# Side chain by side chain: a minibinder for a winged helix protein

The target is a winged helix DNA-binding domain protein from Brevibacillus, and the sequence used here may be just one domain of it.

Target sequence: MKQSLAFLQSFWAINRITSKLTQLDAADAGLTLQQLAILHVIRFHPELKTLKQVTDRLLTAKSTLSISIDGLVTLGYLTREPSQDRRETILSLTPEGHKLSQTINNHSSAHHVMETALQSMDPEDVDTLLRLLKSLHTQLNSLKTGVH

Its binding site is mostly helical, and is addressed by a minibinder of 67 residues.

Starting binder: GVLAMILILALAARMWRYIISTGSKEALALYNEFGDKVDEAIENEASDEEYMAIFKEYNEKFEEIVQ

The two are predicted to dock like this:
Amino acid sequence: MKQSLAFLQSFWAINRITSKLTQLDAADAGLTLQQLAILHVIRFHPELKTLKQVTDRLLTAKSTLSISIDGLVTLGYLTREPSQDRRETILSLTPEGHKLSQTINNHSSAHHVMETALQSMDPEDVDTLLRLLKSLHTQLNSLKTGVH
Amino acid sequence: GVLAMILILALAARMWRYIISTGSKEALALYNEFGDKVDEAIENEASDEEYMAIFKEYNEKFEEIVQ
């Protein structure tokens, strides 16, 4: 088997596991993938206070984003409140939303499984792997943009 | 071959972005079915023709959802 095919199949396999783990994180939280993404944005970008700001960050959102936010409010993880001038809707994490987001961040299946797998490997091998992946990425970018 | 795997990876990326952007449960179900098919093909050392057939089938099904 060609090395290029073997690499692409390995890349697929790793990406597939990561996708499965992310879906498990959402399911364990009782959320859709879109809802998980919404909580992540609000947790890590507290400067984004309004519904419009969150929808703009997630881009390409249609009315389904509003439906997903309604679901998060119903589940008790977000609140909607009018701004002081009542022109905008303010989104805030509830105490339960904060707790859920912290639990997901600290005990993410995607993060935990990846971290555990790398920690079971020789640290020098992990460093070499990371260096070689960066080198491959650089080589691919150079060839994509052509010869200088 | 290499081309079929590149197309498969590209389709998976398009599906994932669409799922995150829209929250489509139908696209997510298709994505997982597609992923299972590719996983099985890799495990069984499928032919290049089999990989291309998987890509064509799921690309068509995904386009039906997106339309």

The site runs from the target's L5, L8, F11 and W12, through a polar stretch with R16, S19, K20 and Q23, to L33, Q34 and a loop bearing L59 and T60. The binder meets it mainly with its first two helices.

Every structure and every shift in binding here comes from computation, and none has been checked by measurement. Each mutant is compared with the baseline, the best design so far, and its swaps carry forward only if it becomes the new baseline.

## S to I at position 21, N to P at position 32

After these swaps, how well does this binder bind? Far less well, by prediction, and the model cannot place it reliably. The binder's S21 hydrogen-bonds to the target's Q34 and T60, and its N32 to the target's R16 and Q23. Isoleucine removes a hydroxyl, while proline removes an amide and may bend the second helix. Either could be responsible.

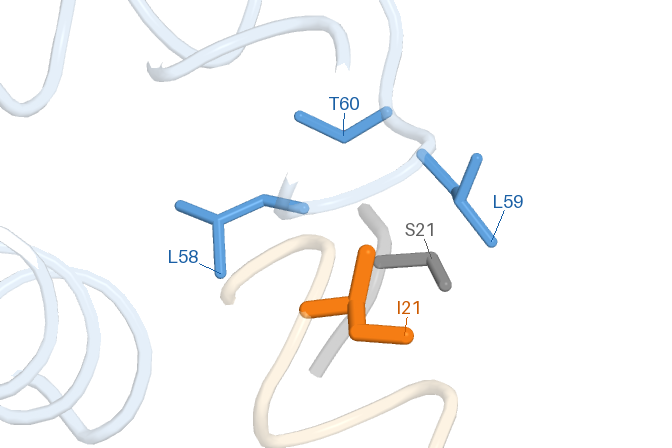
S to I at position 21 beside the target's L58, L59 and T60, with the old side chain gray, the new one orange and the target's residues blue. Here and below, any dashes link polar atoms that lie close in one sampled model; the text counts only contacts that most of the models share.

## I to H at position 20, N to K at position 32

How would binding shift if the binder took on H20 and K32? It would likely weaken sharply, and no trustworthy complex emerges. The binder's I20 rests against the target's L33, a greasy neighbor for polar histidine. Lysine also puts a positive charge near the target's R16. The effects cannot be separated.

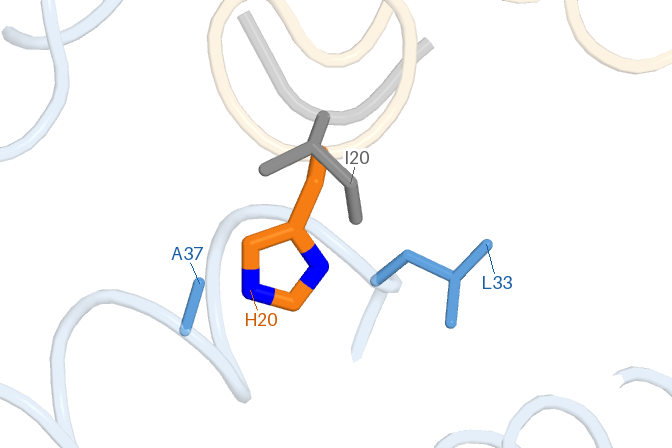
I to H at position 20, with the target's L33 and A37.

## W to M at position 16, N to E at position 32

In the model, do these swaps tighten or loosen the complex? They loosen it greatly, leaving its arrangement uncertain. The binder's W16 spans the target's S19, T22 and L33, a surface that slender methionine may not cover. Position 32 has now lost its asparagine in three poor mutants, but never alone, so its share is unknown.

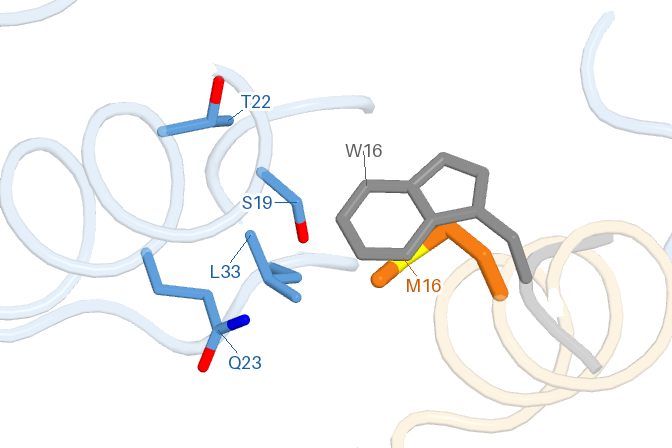
W to M at position 16, with the target's S19, T22, Q23 and L33.

## G to E at position 35, I to Y at position 42

With E35 and Y42, how well does this binder bind? Probably much less well, and no dependable placement is found. The binder's G35 just grazes the target's W12 and R16, and its I42 fits against the target's Q9 and W12. Both swaps add bulk around that tryptophan, so crowding is a plausible cause.

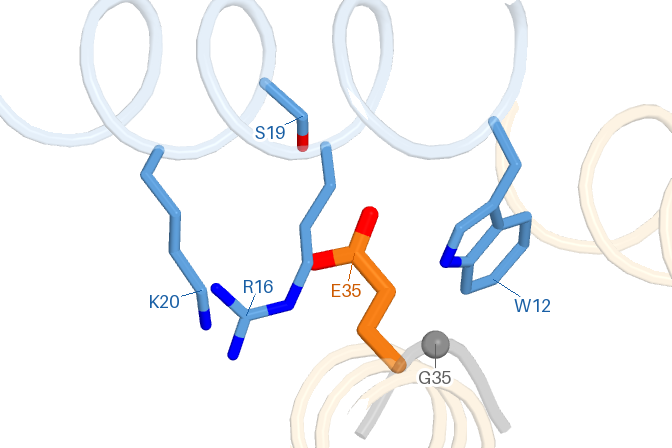
G to E at position 35, with the target's W12, R16, S19 and K20.

## S to R at position 21, L to E at position 28

How would binding shift with R21 and E28? It would probably strengthen, and this mutant becomes the baseline. The binder's R21 keeps a backbone hydrogen bond to the target's Q34 and now bonds to T60 through its backbone too. Its long side chain lies along the target's L59 and hydrogen-bonds to that residue's backbone.

At binder position 28, glutamate trades leucine's contact with the target's L33 for a hydrogen bond to Q23, while the binder's I19 comes to rest on L33. Both swaps make new contacts, and neither can claim the gain alone.

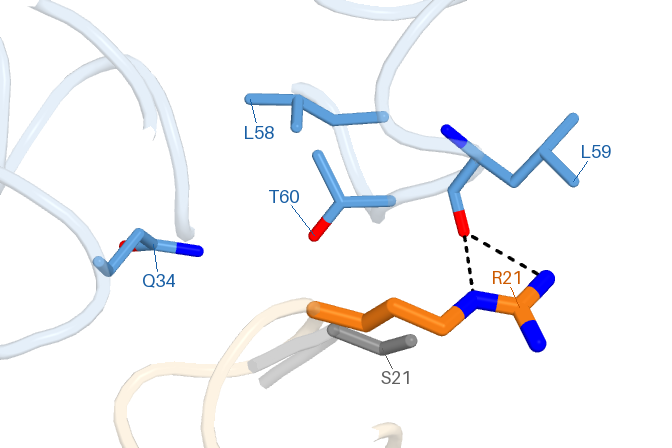
S to R at position 21, with the target's Q34, L58, L59 and T60.

## T to K at position 22

In the model, does lysine here tighten or loosen the complex? It tightens it, and K22 joins the baseline. Old and new side chains alike only brush the target's Q34, T60 and T64, so the contacts do not explain the gain.

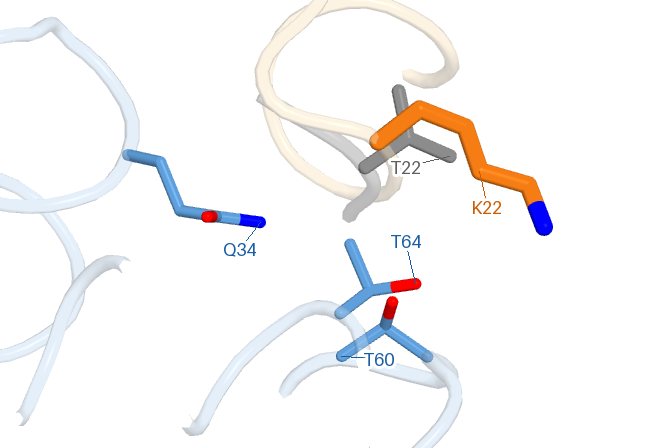
T to K at position 22, with the target's Q34, T60 and T64.

## L to Q at position 9, I to L at position 19

After these swaps, how well does the binder bind? Far less well, the prediction says. The binder's L9 nestles among the target's L8, F11 and W12, whereas glutamine only skims F11, W12 and N15. The binder's L19 keeps the contact with the target's L33, and its Y31 gains one with Q23. A polar amide in the hydrophobic patch is the likelier culprit, though it is not tested alone.

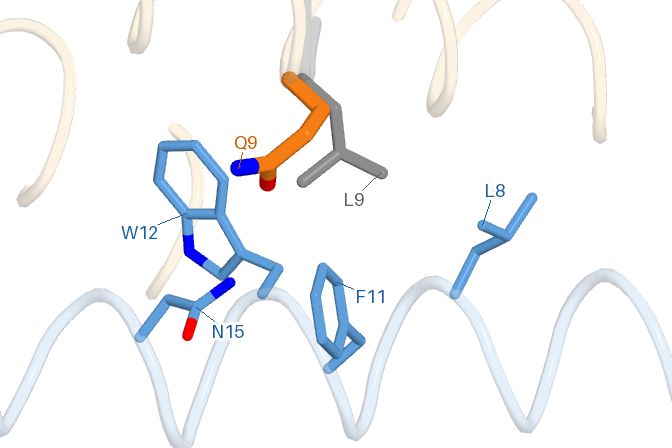
L to Q at position 9, with the target's L8, F11, W12 and N15.

## Y to E at position 31, D to N at position 36

How would binding shift with E31 and N36? It would likely weaken a great deal. The binder's Y31 leans on and hydrogen-bonds to the target's S19; glutamate forms a salt bridge with the target's K20 instead. At binder position 36, a salt bridge to the target's R16 becomes a neutral hydrogen bond.

The binder also moves, and its W16, I19 and E28 lose contact with the target's T22, L33 and Q23, respectively. A new salt bridge apparently cannot repay all that.

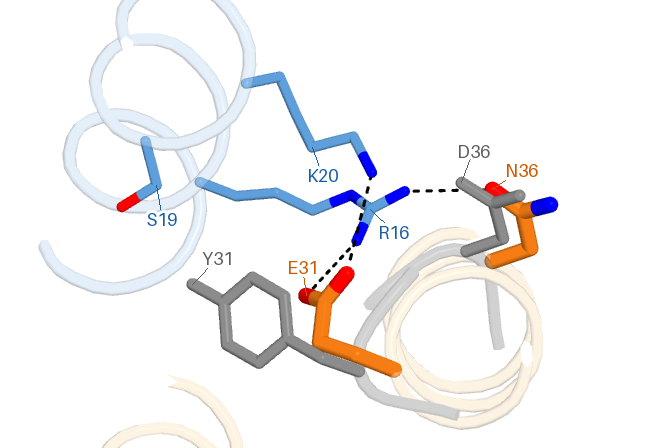
Y to E at position 31 and D to N at position 36, with the target's R16, S19 and K20.

## M to Q at position 5, E to K at position 28

In the model, do Q5 and K28 tighten or loosen the complex? They loosen it severely, and the binder has no convincing position. Its M5 lies across the target's L5, L8, Q9 and W12, a largely nonpolar bed that probably suits glutamine poorly. Lysine meanwhile replaces the acid that bonds to the target's Q23. Both may contribute.

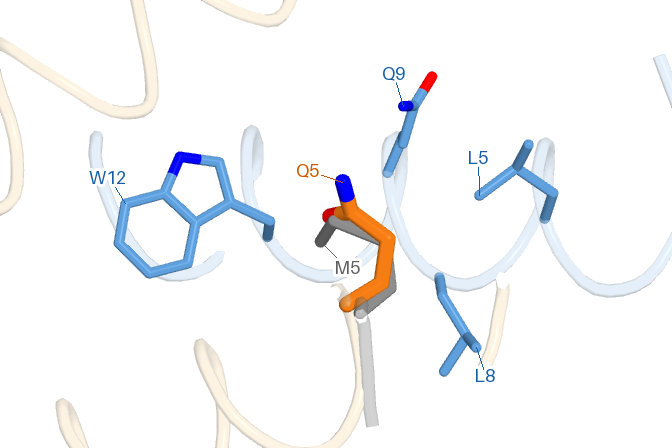
M to Q at position 5, with the target's L5, L8, Q9 and W12.

## D to E at position 48

With E48, how well does this binder bind? Probably about as well as before, so the baseline keeps D48. This position in the binder's third helix makes no lasting contact with the target either way, and the charge is unchanged.

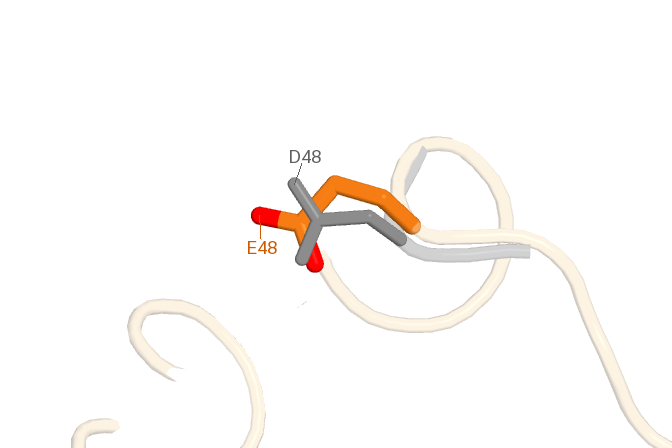
D to E at position 48, with no target residue near enough to be drawn.

## R to Q at position 21, D to M at position 39

How would binding shift with Q21 and M39? It would likely fall steeply. The binder's Q21 preserves arginine's hydrogen bonds and adds contacts with the target's L58 backbone and T60. Methionine touches the target's W12 and A13, but gives up the aspartate's hydrogen bond to W12 and salt bridge with R16. Those losses point toward position 39, without proving it.

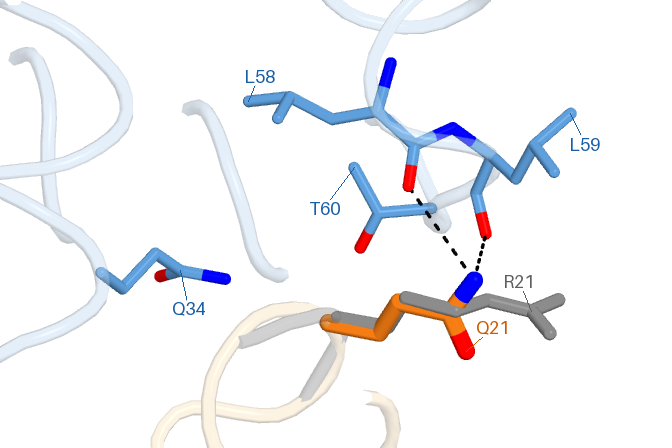
R to Q at position 21, with the target's Q34, L58, L59 and T60.

## E to D at position 28

In the model, does the shorter acid tighten or loosen the complex? It loosens it greatly. The binder's D28 still hydrogen-bonds to the target's Q23, but its I20 loses touch with the target's L33. Perhaps reaching Q23 with one less carbon pulls the neighboring packing out of line. Keeping the charge is not enough.

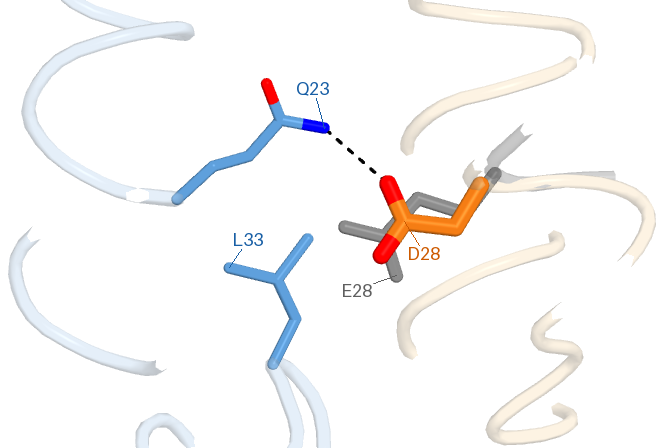
E to D at position 28, with the target's Q23 and L33.

## I to P at position 20

After this swap, how well does the binder bind? Probably less well. Proline keeps the contact with the target's L33 and the backbone bond to Q34, but no longer reaches A37. Farther away, the binder's V2 and D39 lose packing against the target's S4 and R16. The small, rigid ring may both fill less space and disturb the first helix.

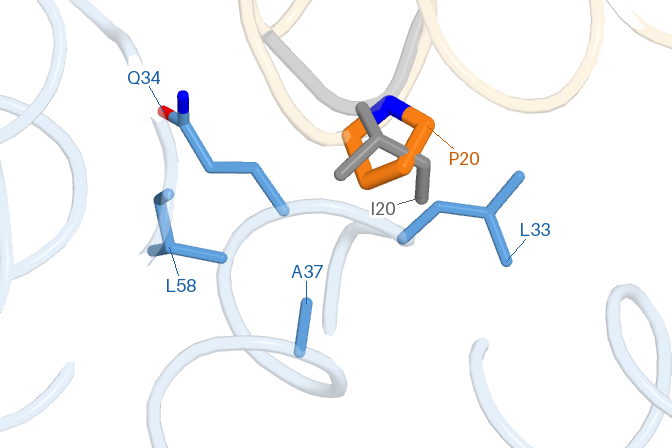
I to P at position 20, with the target's L33, Q34, A37 and L58.

## G to F at position 1, D to M at position 39

How would binding shift with F1 and M39? It would likely weaken sharply. The binder's G1 grazes the target's L5, and phenylalanine finds no stable partner. Methionine lies against the target's W12, A13 and R16, but again loses the hydrogen bond and salt bridge. Two poor mutants now share M39, which suggests that packing cannot replace the acid.

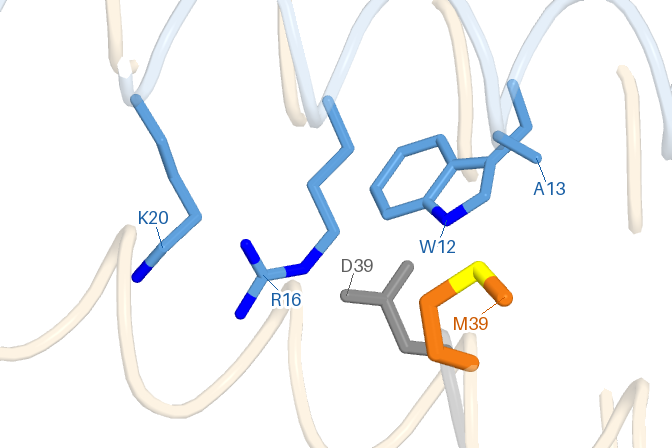
D to M at position 39, with the target's W12, A13, R16 and K20.

## A to V at position 12, E to K at position 28

In the model, do V12 and K28 tighten or loosen the complex? They loosen it considerably. Valine sits against the target's W12 as alanine does, although its branched side chain may crowd the ring. The binder's K28 scarcely reaches the target's Q23, and the hydrogen bond disappears. That is the visible loss, but valine is not cleared.

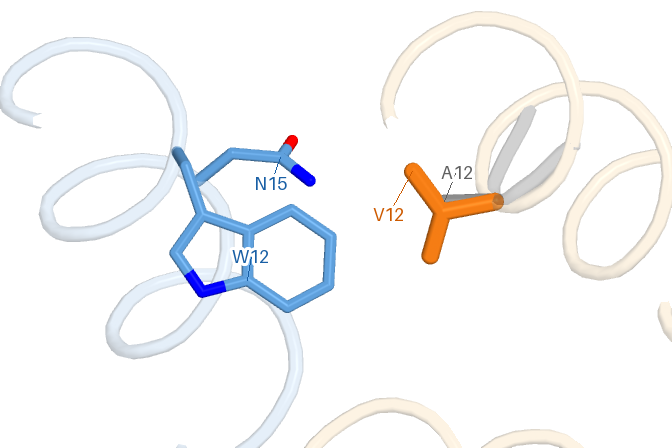
A to V at position 12, with the target's W12 and N15.

## D to E at position 48, Y to K at position 51

With E48 and K51, how well does this binder bind? Probably better, and both swaps enter the baseline. The binder's E48 stays clear of the target, its K51 hydrogen-bonds to the target's Q9 as tyrosine does, and its V2 gains contact with the target's L8. Since E48 alone makes little difference, lysine likely supplies the gain, perhaps by letting the nearby first helix settle closer.

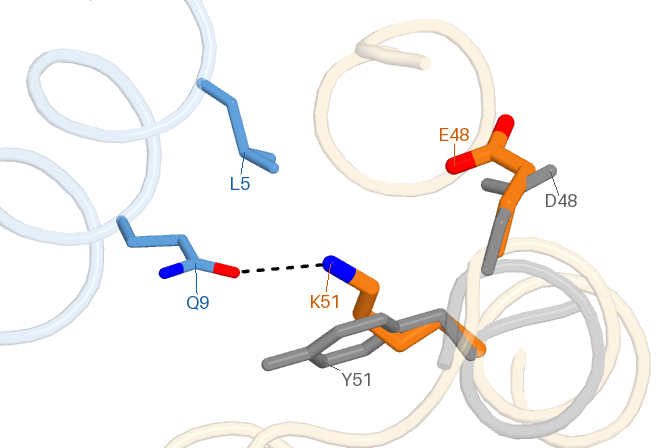
Y to K at position 51 and D to E at position 48, with the target's L5 and Q9.

## E to D at position 28, D to V at position 36

How would binding shift with D28 and V36? It would likely weaken greatly. The binder's D28 holds the target's Q23 but lacks glutamate's contact with L33, and its I20 slips off the target's L33 and A37. Valine forfeits the salt bridge to the target's R16, whose backbone partner on the binder changes from N32 to G35. D28 is already costly alone, so valine's share is unclear.

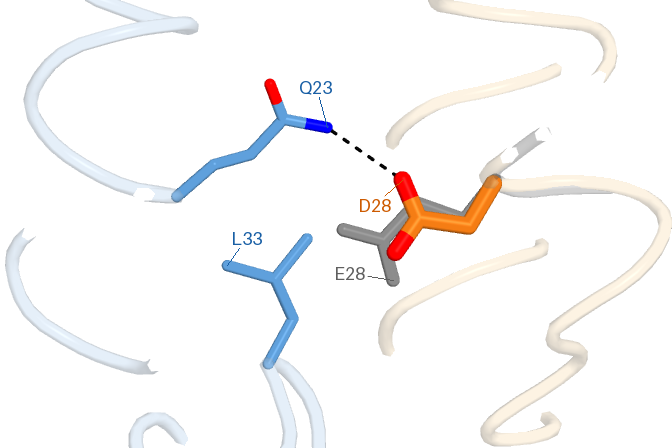
E to D at position 28, with the target's Q23 and L33.

## What this target wants from a binder

The best design carries R21, K22, E28, E48 and K51. It is predicted to bind far better than the starting binder, with a confidently modelled interface.

Final binder: GVLAMILILALAARMWRYIIRKGSKEAEALYNEFGDKVDEAIENEASEEEKMAIFKEYNEKFEEIVQ

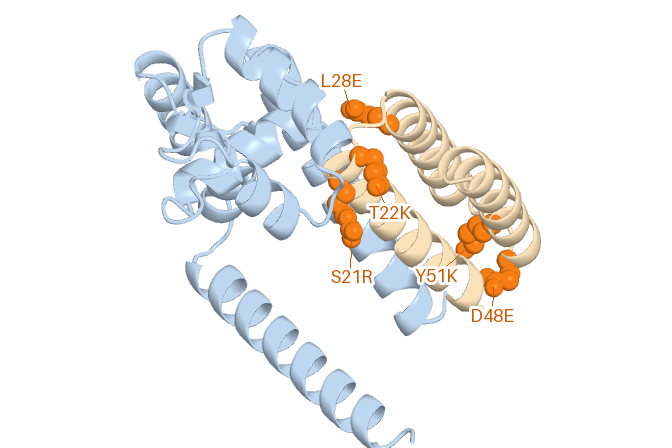
The whole final complex, with the target pale blue, the binder pale orange and side chains that differ from the start as orange spheres.

The predictions favor nonpolar side chains against the target's L5, L8, F11 and W12. The binder's V2, M5, I6, I8, L9, V38 and I42 supply them, with small A12 and G35 beside the tryptophan. At the other end, the binder's broad W16 and aliphatic I19 and I20 cover the target's L33.

Between these patches, the modelled interface favors polar partners: the binder's acidic D36 and D39 for the target's R16, Y31 for S19, and N32 and E28 for Q23. At the edges, it favors the binder's long R21 along the target's L59 loop and K51 at the target's Q9. The binder's K22 helps for reasons the contacts leave open.

The clearest warnings, from single swaps, are against shortening the binder's E28 and putting proline at position 20. Paired swaps argue more tentatively against polar groups in the hydrophobic patches, extra bulk around the target's W12, lysine at binder position 28, replacing the binder's W16, Y31 or N32, and removing the acids that face the target's R16.